User: The target is serine acetyltransferase: MTFQVDIHPAAKIGRGIMLDHATGIVVGETAVIENDVSILQSVTLGGTGKSGGDRHPKIREGVMIGAGAKILGNIEVGRGAKIGAGSVVLQPVPPHTTAAGVPARIVGKPDSDKPSMDMDQHFKRY

The starting nanobody, numbered sequentially like the target: QVQLQESGGGSVQAGGSLTLSCAASGYTYDNVVDGWFRQAPGKENEGVAAIDSKSGSTTYADSVKGRFTISRDNAKDTVYLRMNSLKPEDTAIYYCASIPLNVQFSDSDVYWGQGTQVTVSS

Predicted complex (target, then binder):
Amino acid sequence: MTFQVDIHPAAKIGRGIMLDHATGIVVGETAVIENDVSILQSVTLGGTGKSGGDRHPKIREGVMIGAGAKILGNIEVGRGAKIGAGSVVLQPVPPHTTAAGVPARIVGKPDSDKPSMDMDQHFKRY
Amino acid sequence: QVQLQESGGGSVQAGGSLTLSCAASGYTYDNVVDGWFRQAPGKENEGVAAIDSKSGSTTYADSVKGRFTISRDNAKDTVYLRMNSLKPEDTAIYYCASIPLNVQFSDSDVYWGQGTQVTVSS
Repeated sequence: MTFQVDIHPAAKIGRGIMLDHATGIVVGETAVIENDVSILQSVTLGGTGKSGGDRHPKIREGVMIGAGAKILGNIEVGRGAKIGAGSVVLQPVPPHTTAAGVPARIVGKPDSDKPSMDMDQHFKRY
Repeated sequence: QVQLQESGGGSVQAGGSLTLSCAASGYTYDNVVDGWFRQAPGKENEGVAAIDSKSGSTTYADSVKGRFTISRDNAKDTVYLRMNSLKPEDTAIYYCASIPLNVQFSDSDVYWGQGTQVTVSS
């Protein structure tokens, strides 16, 4: 696919969003991405409902989403959370925690308040 | 075309048990996460449990840990949710979903069943 990003025009996108290696990123119609979020390649913010309405993830300020992660449904990824590469996130993620795995679990806490701003962060993969 | 069909719903008294089944047909993906989701009246759809078809790894919502068990019979392409110690707040329409891991996602990349009603009376 030669297109780098597929963001639905109705998605609510904050400022300071970093799309690092932005190939294969998909953001659904009702997704919310707050300020200072970093999203690596092949990340999907997808819906999990049959009906319309508010069905996509809510990504709070300062979150970092590792490459290949799939975050699905109207769930909150709390401020400053870190999502490990390749993770499938189907449950809300508390602020200032790291979620990783398939399906994802809480595995720890990030080193900083805004992991998206820390270029040295390294995700663990299950 | 993938079709998912839930069964096993119904009414039970608090403290009772039910087992939901979700049978897949037309299934062509070999690496999926299967899950159960529920929607109570006036509430958002929430994830209940999920299982990786390949590794068998599972996760549960905090509200159901220790009471619900997800499992999968790969030979039958069927996922189960055994629900014990049911509470009135477990009352919802329960949906199974299948989430392919090795394809490009969009809004239509999650396959959903029709839903089955679970009602728990106090």

Advisor: All structures and binding changes here come from a model's predictions of each variant's interface, not from measurement.

User: Binder I99 rests on target L72 and L90, and binder P100 grazes target K70. Would ordering I99H with P100L give me a better binder?

Advisor: No, a worse one is predicted, with no reliable pose. Polar histidine may suit the two leucines poorly, but P100L could also disturb CDR3.

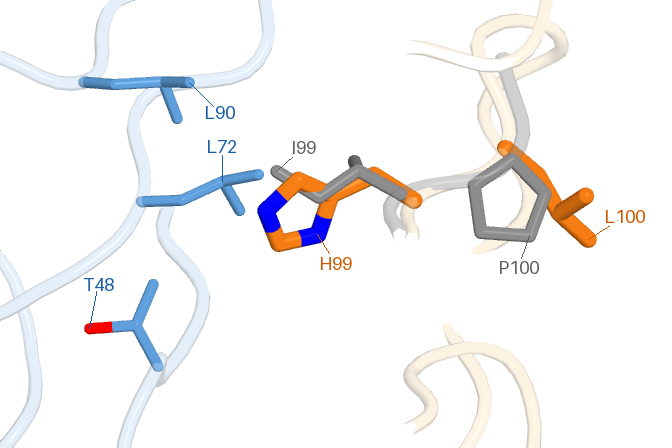
I99H and P100L overlaid on the baseline pose near target T48, L72 and L90, with old side chains gray, new ones orange and target residues blue. Each close-up shows one of several predicted models, with close polar atoms joined by dashes; only those that persist from model to model count as bonds in the text.

User: Binder T59 lies against target P103, while binder Q104 has no stable contact. Could T59R with Q104G boost affinity?

Advisor: No, predicted binding drops, and the placement is uncertain. Arginine might be repelled by target R105, or glycine might loosen CDR3.

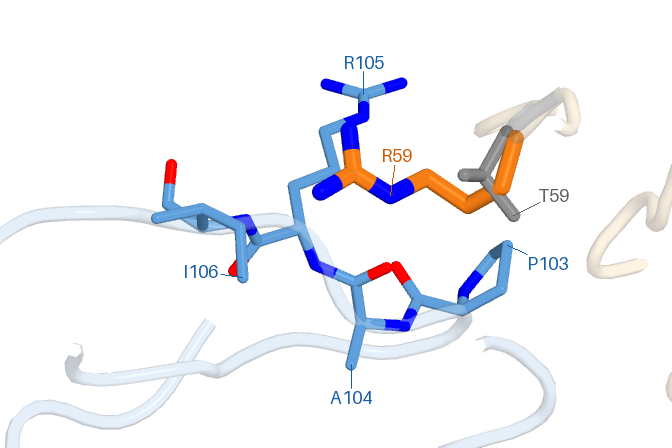
T59R overlaid on the baseline pose near target P103 and R105.

User: Binder D52, in CDR2, sits against target V102. Is D52A beneficial, detrimental or neutral?

Advisor: Beneficial in the model, so it becomes the baseline. Alanine only brushes target V102 and P103. The gain plausibly comes from removing a charge beside a nonpolar patch.

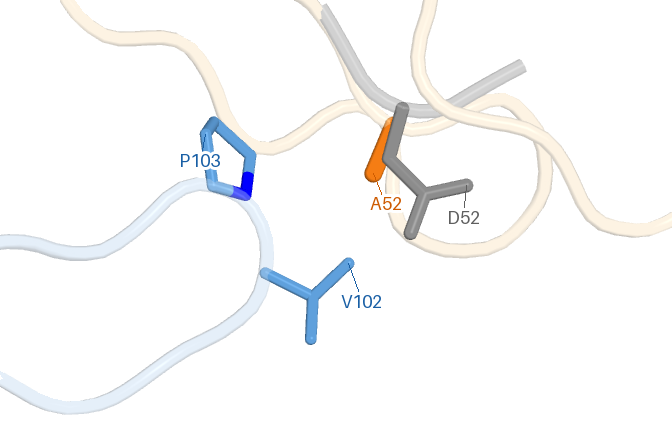
D52A beside target V102 and P103.

User: Binder S57 hydrogen-bonds to target R105, and binder T59 meets target P103 and R105. Evaluate S57W with T59V: better, worse or equivalent?

Advisor: Worse, by prediction. Tryptophan lies against target P103 and R105, and valine keeps only P103. The added nonpolar bulk may not repay the lost hydrogen bond.

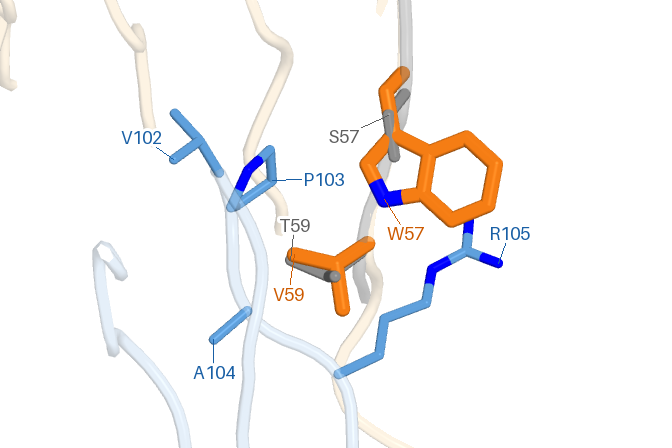
S57W and T59V near target P103 and R105.

User: Binder T59 still meets target P103 and R105, and binder D107 skims target V26, L45, G46, G47 and H56. Does T59Q with D107E tend to improve or spoil binding?

Advisor: It improves predicted binding, and both mutations join the baseline. Glutamine contacts target Q91 and P103. Glutamate rests on target G46 and hydrogen-bonds to H56 and the G47 backbone. Its extra carbon probably brings those partners within reach, though neither mutation is tested alone.

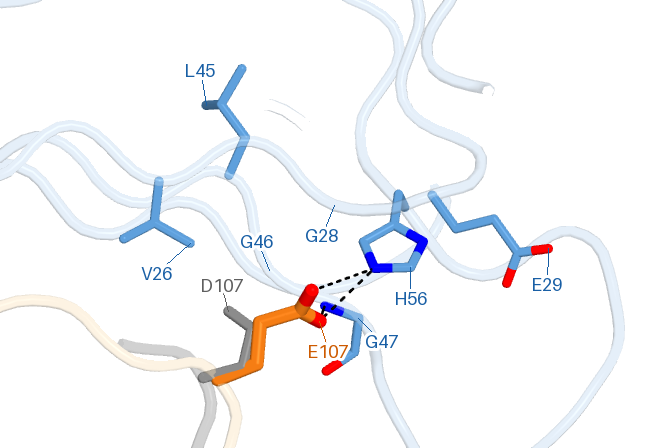
D107E among target G46, G47 and H56.

User: Binder S57 now grazes target V102 and P103, and binder F105 covers target Q4, G24 and V26. Would ordering S57F with F105H give me a better binder?

Advisor: No, the expected binding is weaker. Binder F57 only brushes target P103, histidine finds no lasting partner, and binder T58 loses its backbone hydrogen bond to target R105. Both CDR2 and CDR3 seem to lose grip.

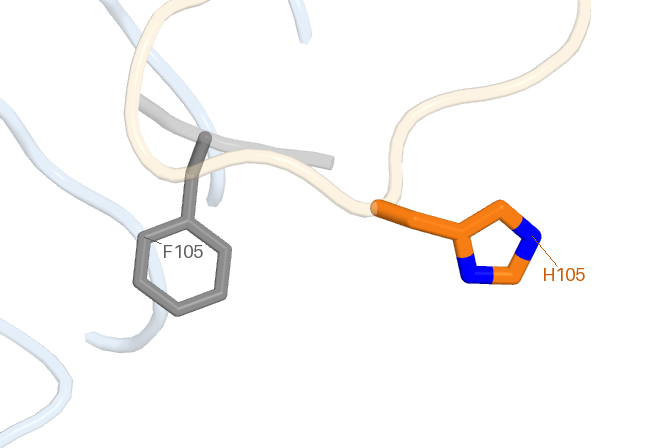
F105H, with the baseline overlaid on the new pose and no target residue close enough to draw.

User: Binder Q59 contacts target Q91 and P103, and binder I99 contacts target L72 and L90. Could Q59K with I99N boost affinity?

Advisor: No, predicted binding falls sharply, and no dependable pose emerges. This mutant repeats two earlier suspects: a positive charge near target R105 and a polar group against the leucines.

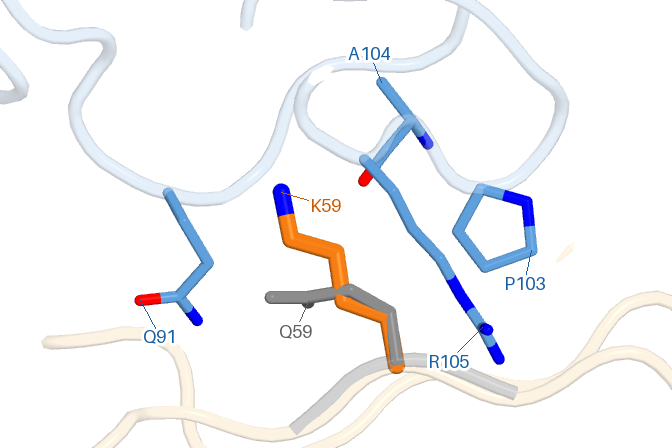
Q59K overlaid on the baseline pose near target Q91, P103 and R105.

User: Binder S57 lightly touches target V102 and P103. Choose a label for S57E: beneficial, detrimental or neutral.

Advisor: Neutral in the prediction, so serine stays. Glutamate forms a salt bridge with target R105, but the cost of pulling water off both charges may cancel the benefit.

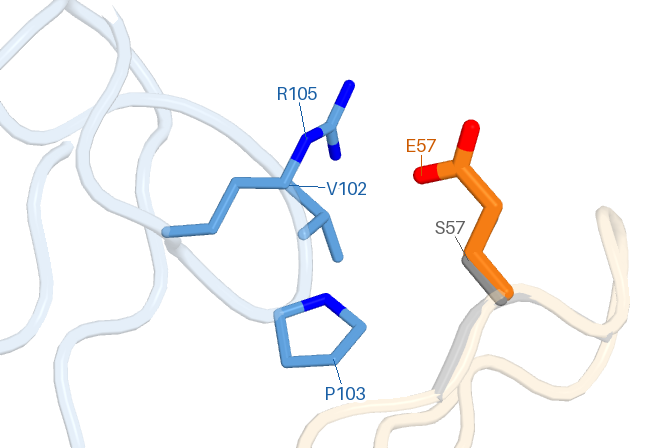
S57E near target V102, P103 and R105.

User: Binder Q59 meets target Q91 and P103, and binder F105 meets target Q4, G24 and V26. Evaluate Q59T with F105Y: better, worse or equivalent?

Advisor: Worse, as modelled. Threonine keeps only target P103, and tyrosine just skims target V26. Binder E44 no longer sits near the like charge of target D54, but the lost packing apparently outweighs that relief.

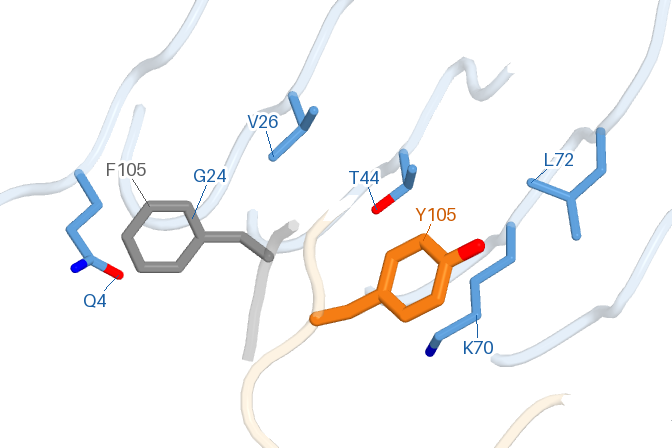
F105Y with target Q4, G24 and V26.

User: Binder V103 grazes target K70, and binder V110 grazes target L72. Does V103E with V110I tend to improve or spoil binding?

Advisor: It improves computed binding, and both are kept. Glutamate merely brushes target S42, while the larger isoleucine settles against target L72. Binder N45 gains a hydrogen bond to target T48, and binder F105 gains packing and a backbone hydrogen bond with target T44. The pair may help by reseating the wider interface.

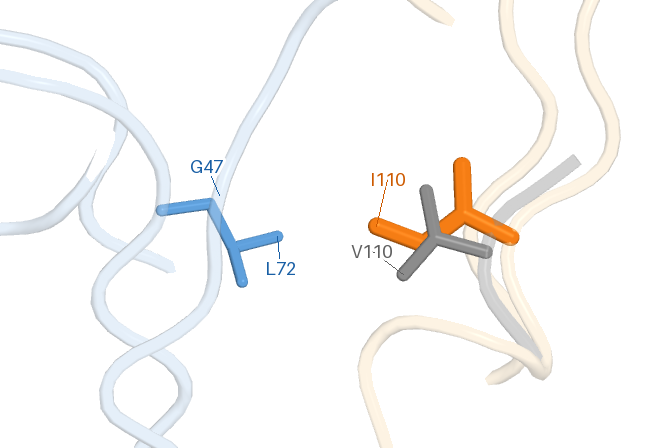
V110I beside target G47 and L72.

User: Binder Q59 contacts target Q91 and P103, binder S106 skims target V26 and T44, and binder D109 has no stable partner. Would ordering Q59T, S106Y and D109S together give me a better binder?

Advisor: No, a far worse one is predicted. Threonine retains target P103, but neither new CDR3 residue holds a contact. Binder I110 and W112 gain contacts with target T48, while binder V33 and F37 lose target V88 and T48, respectively. The nanobody seems to shift into a poorer fit.

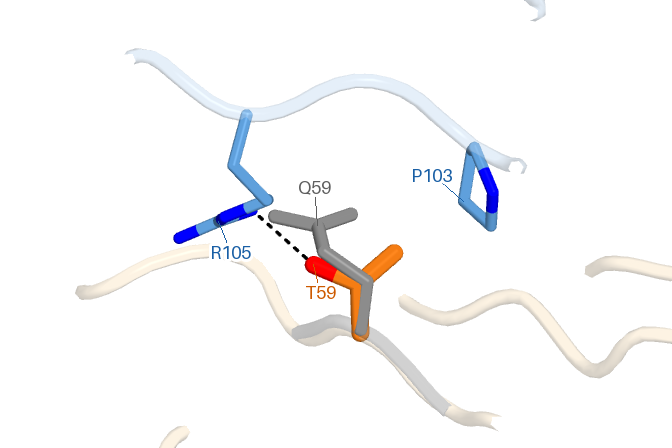
Q59T near target P103 and R105, with the baseline overlaid on the new pose.

User: Binder S55 brushes target V102. Binder F105 lies on target T44 and K70, its backbone hydrogen-bonded to T44. Could S55F with F105D boost affinity?

Advisor: No, expected binding is greatly reduced. Neither new residue keeps a contact, and binder V33 and F37 again lose their packing. A short, charged aspartate probably cannot replace the ring, although S55F may contribute.

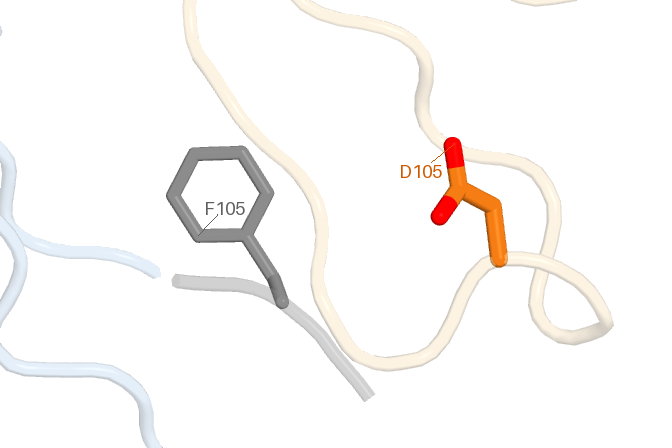
F105D, with the baseline overlaid on the new pose and no target residue within drawing range.

User: Binder Y29 has no lasting contact, binder Q59 meets target Q91 and P103, and binder S106 grazes target V26 and T44. Label Y29P, Q59T and S106Y together: beneficial, detrimental or neutral?

Advisor: Beneficial by prediction, and all three enter the baseline. The new tyrosine rests on target V26 and threonine keeps target P103, though binder I110 loosens from target L72. The earlier triple mutant also carries Q59T and S106Y, so the difference lies in adding Y29P, keeping binder D109, or both. Neither position contacts the target steadily, so direct contacts don't explain it.

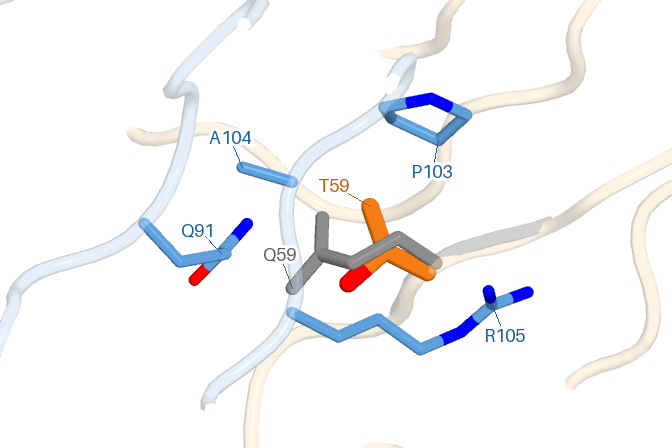
Q59T near target Q91, P103 and R105.

User: Binder N102 makes a backbone hydrogen bond to target K70, and binder I110 now skims target G47 and L72. Evaluate N102T with I110K: better, worse or equivalent?

Advisor: Far worse in the model. Both positions disengage, and binder N45, Y106 and E107 lose packing against target G49, V26 and G46, respectively. Branched threonine may distort CDR3, or lysine may be unwelcome beside the target leucine.

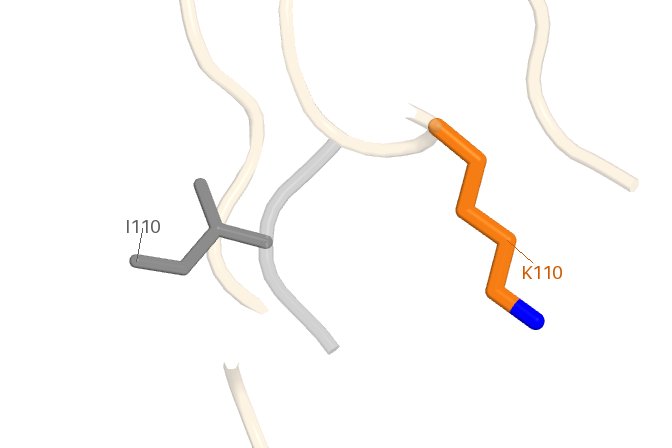
I110K, with the baseline overlaid on the new pose and no target residue near enough to show.

User: Binder S55 grazes target V102. Binder F105 covers target T44, K70 and L72, with its backbone bond to T44. Does S55D with F105W tend to improve or spoil binding?

Advisor: It badly spoils predicted binding. Aspartate still grazes target V102, and tryptophan keeps the packing partners but loses the backbone bond. Binder N45 also lets go of target T48 and G49. The larger ring may displace the loop, or the charge may sit poorly beside valine.

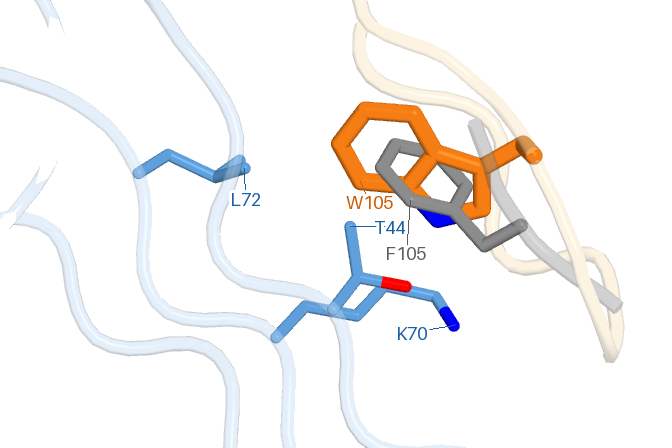
F105W against target T44, K70 and L72.

User: Which design comes out best, and what does this target want?

Advisor: The best carries Y29P, D52A, V103E, S106Y, D107E and V110I, with threonine restored at 59, and is predicted to bind far better than the start: QVQLQESGGGSVQAGGSLTLSCAASGYTPDNVVDGWFRQAPGKENEGVAAIASKSGSTTYADSVKGRFTISRDNAKDTVYLRMNSLKPEDTAIYYCASIPLNEQFYESDIYWGQGTQVTVSS

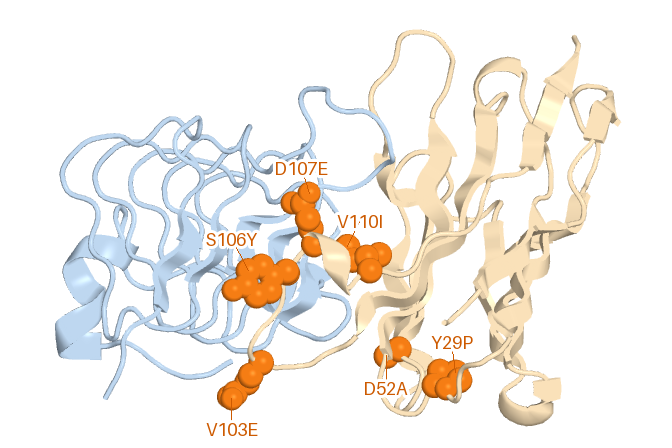
The final complex, with the target pale blue, the binder pale orange and side chains that differ from the start as orange spheres.

The predictions favor nonpolar and aromatic packing from CDR3: binder I99 on target L72 and L90, binder F105 on target T44, K70 and L72, and binder Y106 on target V26. They also favor a glutamate at binder 107, long enough to hydrogen-bond to target G47 and H56. Near target V102 and P103, they prefer modest, uncharged CDR2 side chains: alanine at 52 and threonine or glutamine at 59.

The favored pose keeps backbone hydrogen bonds from binder G47, T58, N102 and F105 to target Q91, R105, K70 and T44, respectively, while binder framework residues F37, N45 and W112 hold the target loop around T48.

The predictions disfavor mutants with polar residues at binder 99, positive charges at 59 or 110, aromatics at 55 or 57, or any tested replacement of F105. Each of those comes alongside another mutation, so its individual harm remains an inference.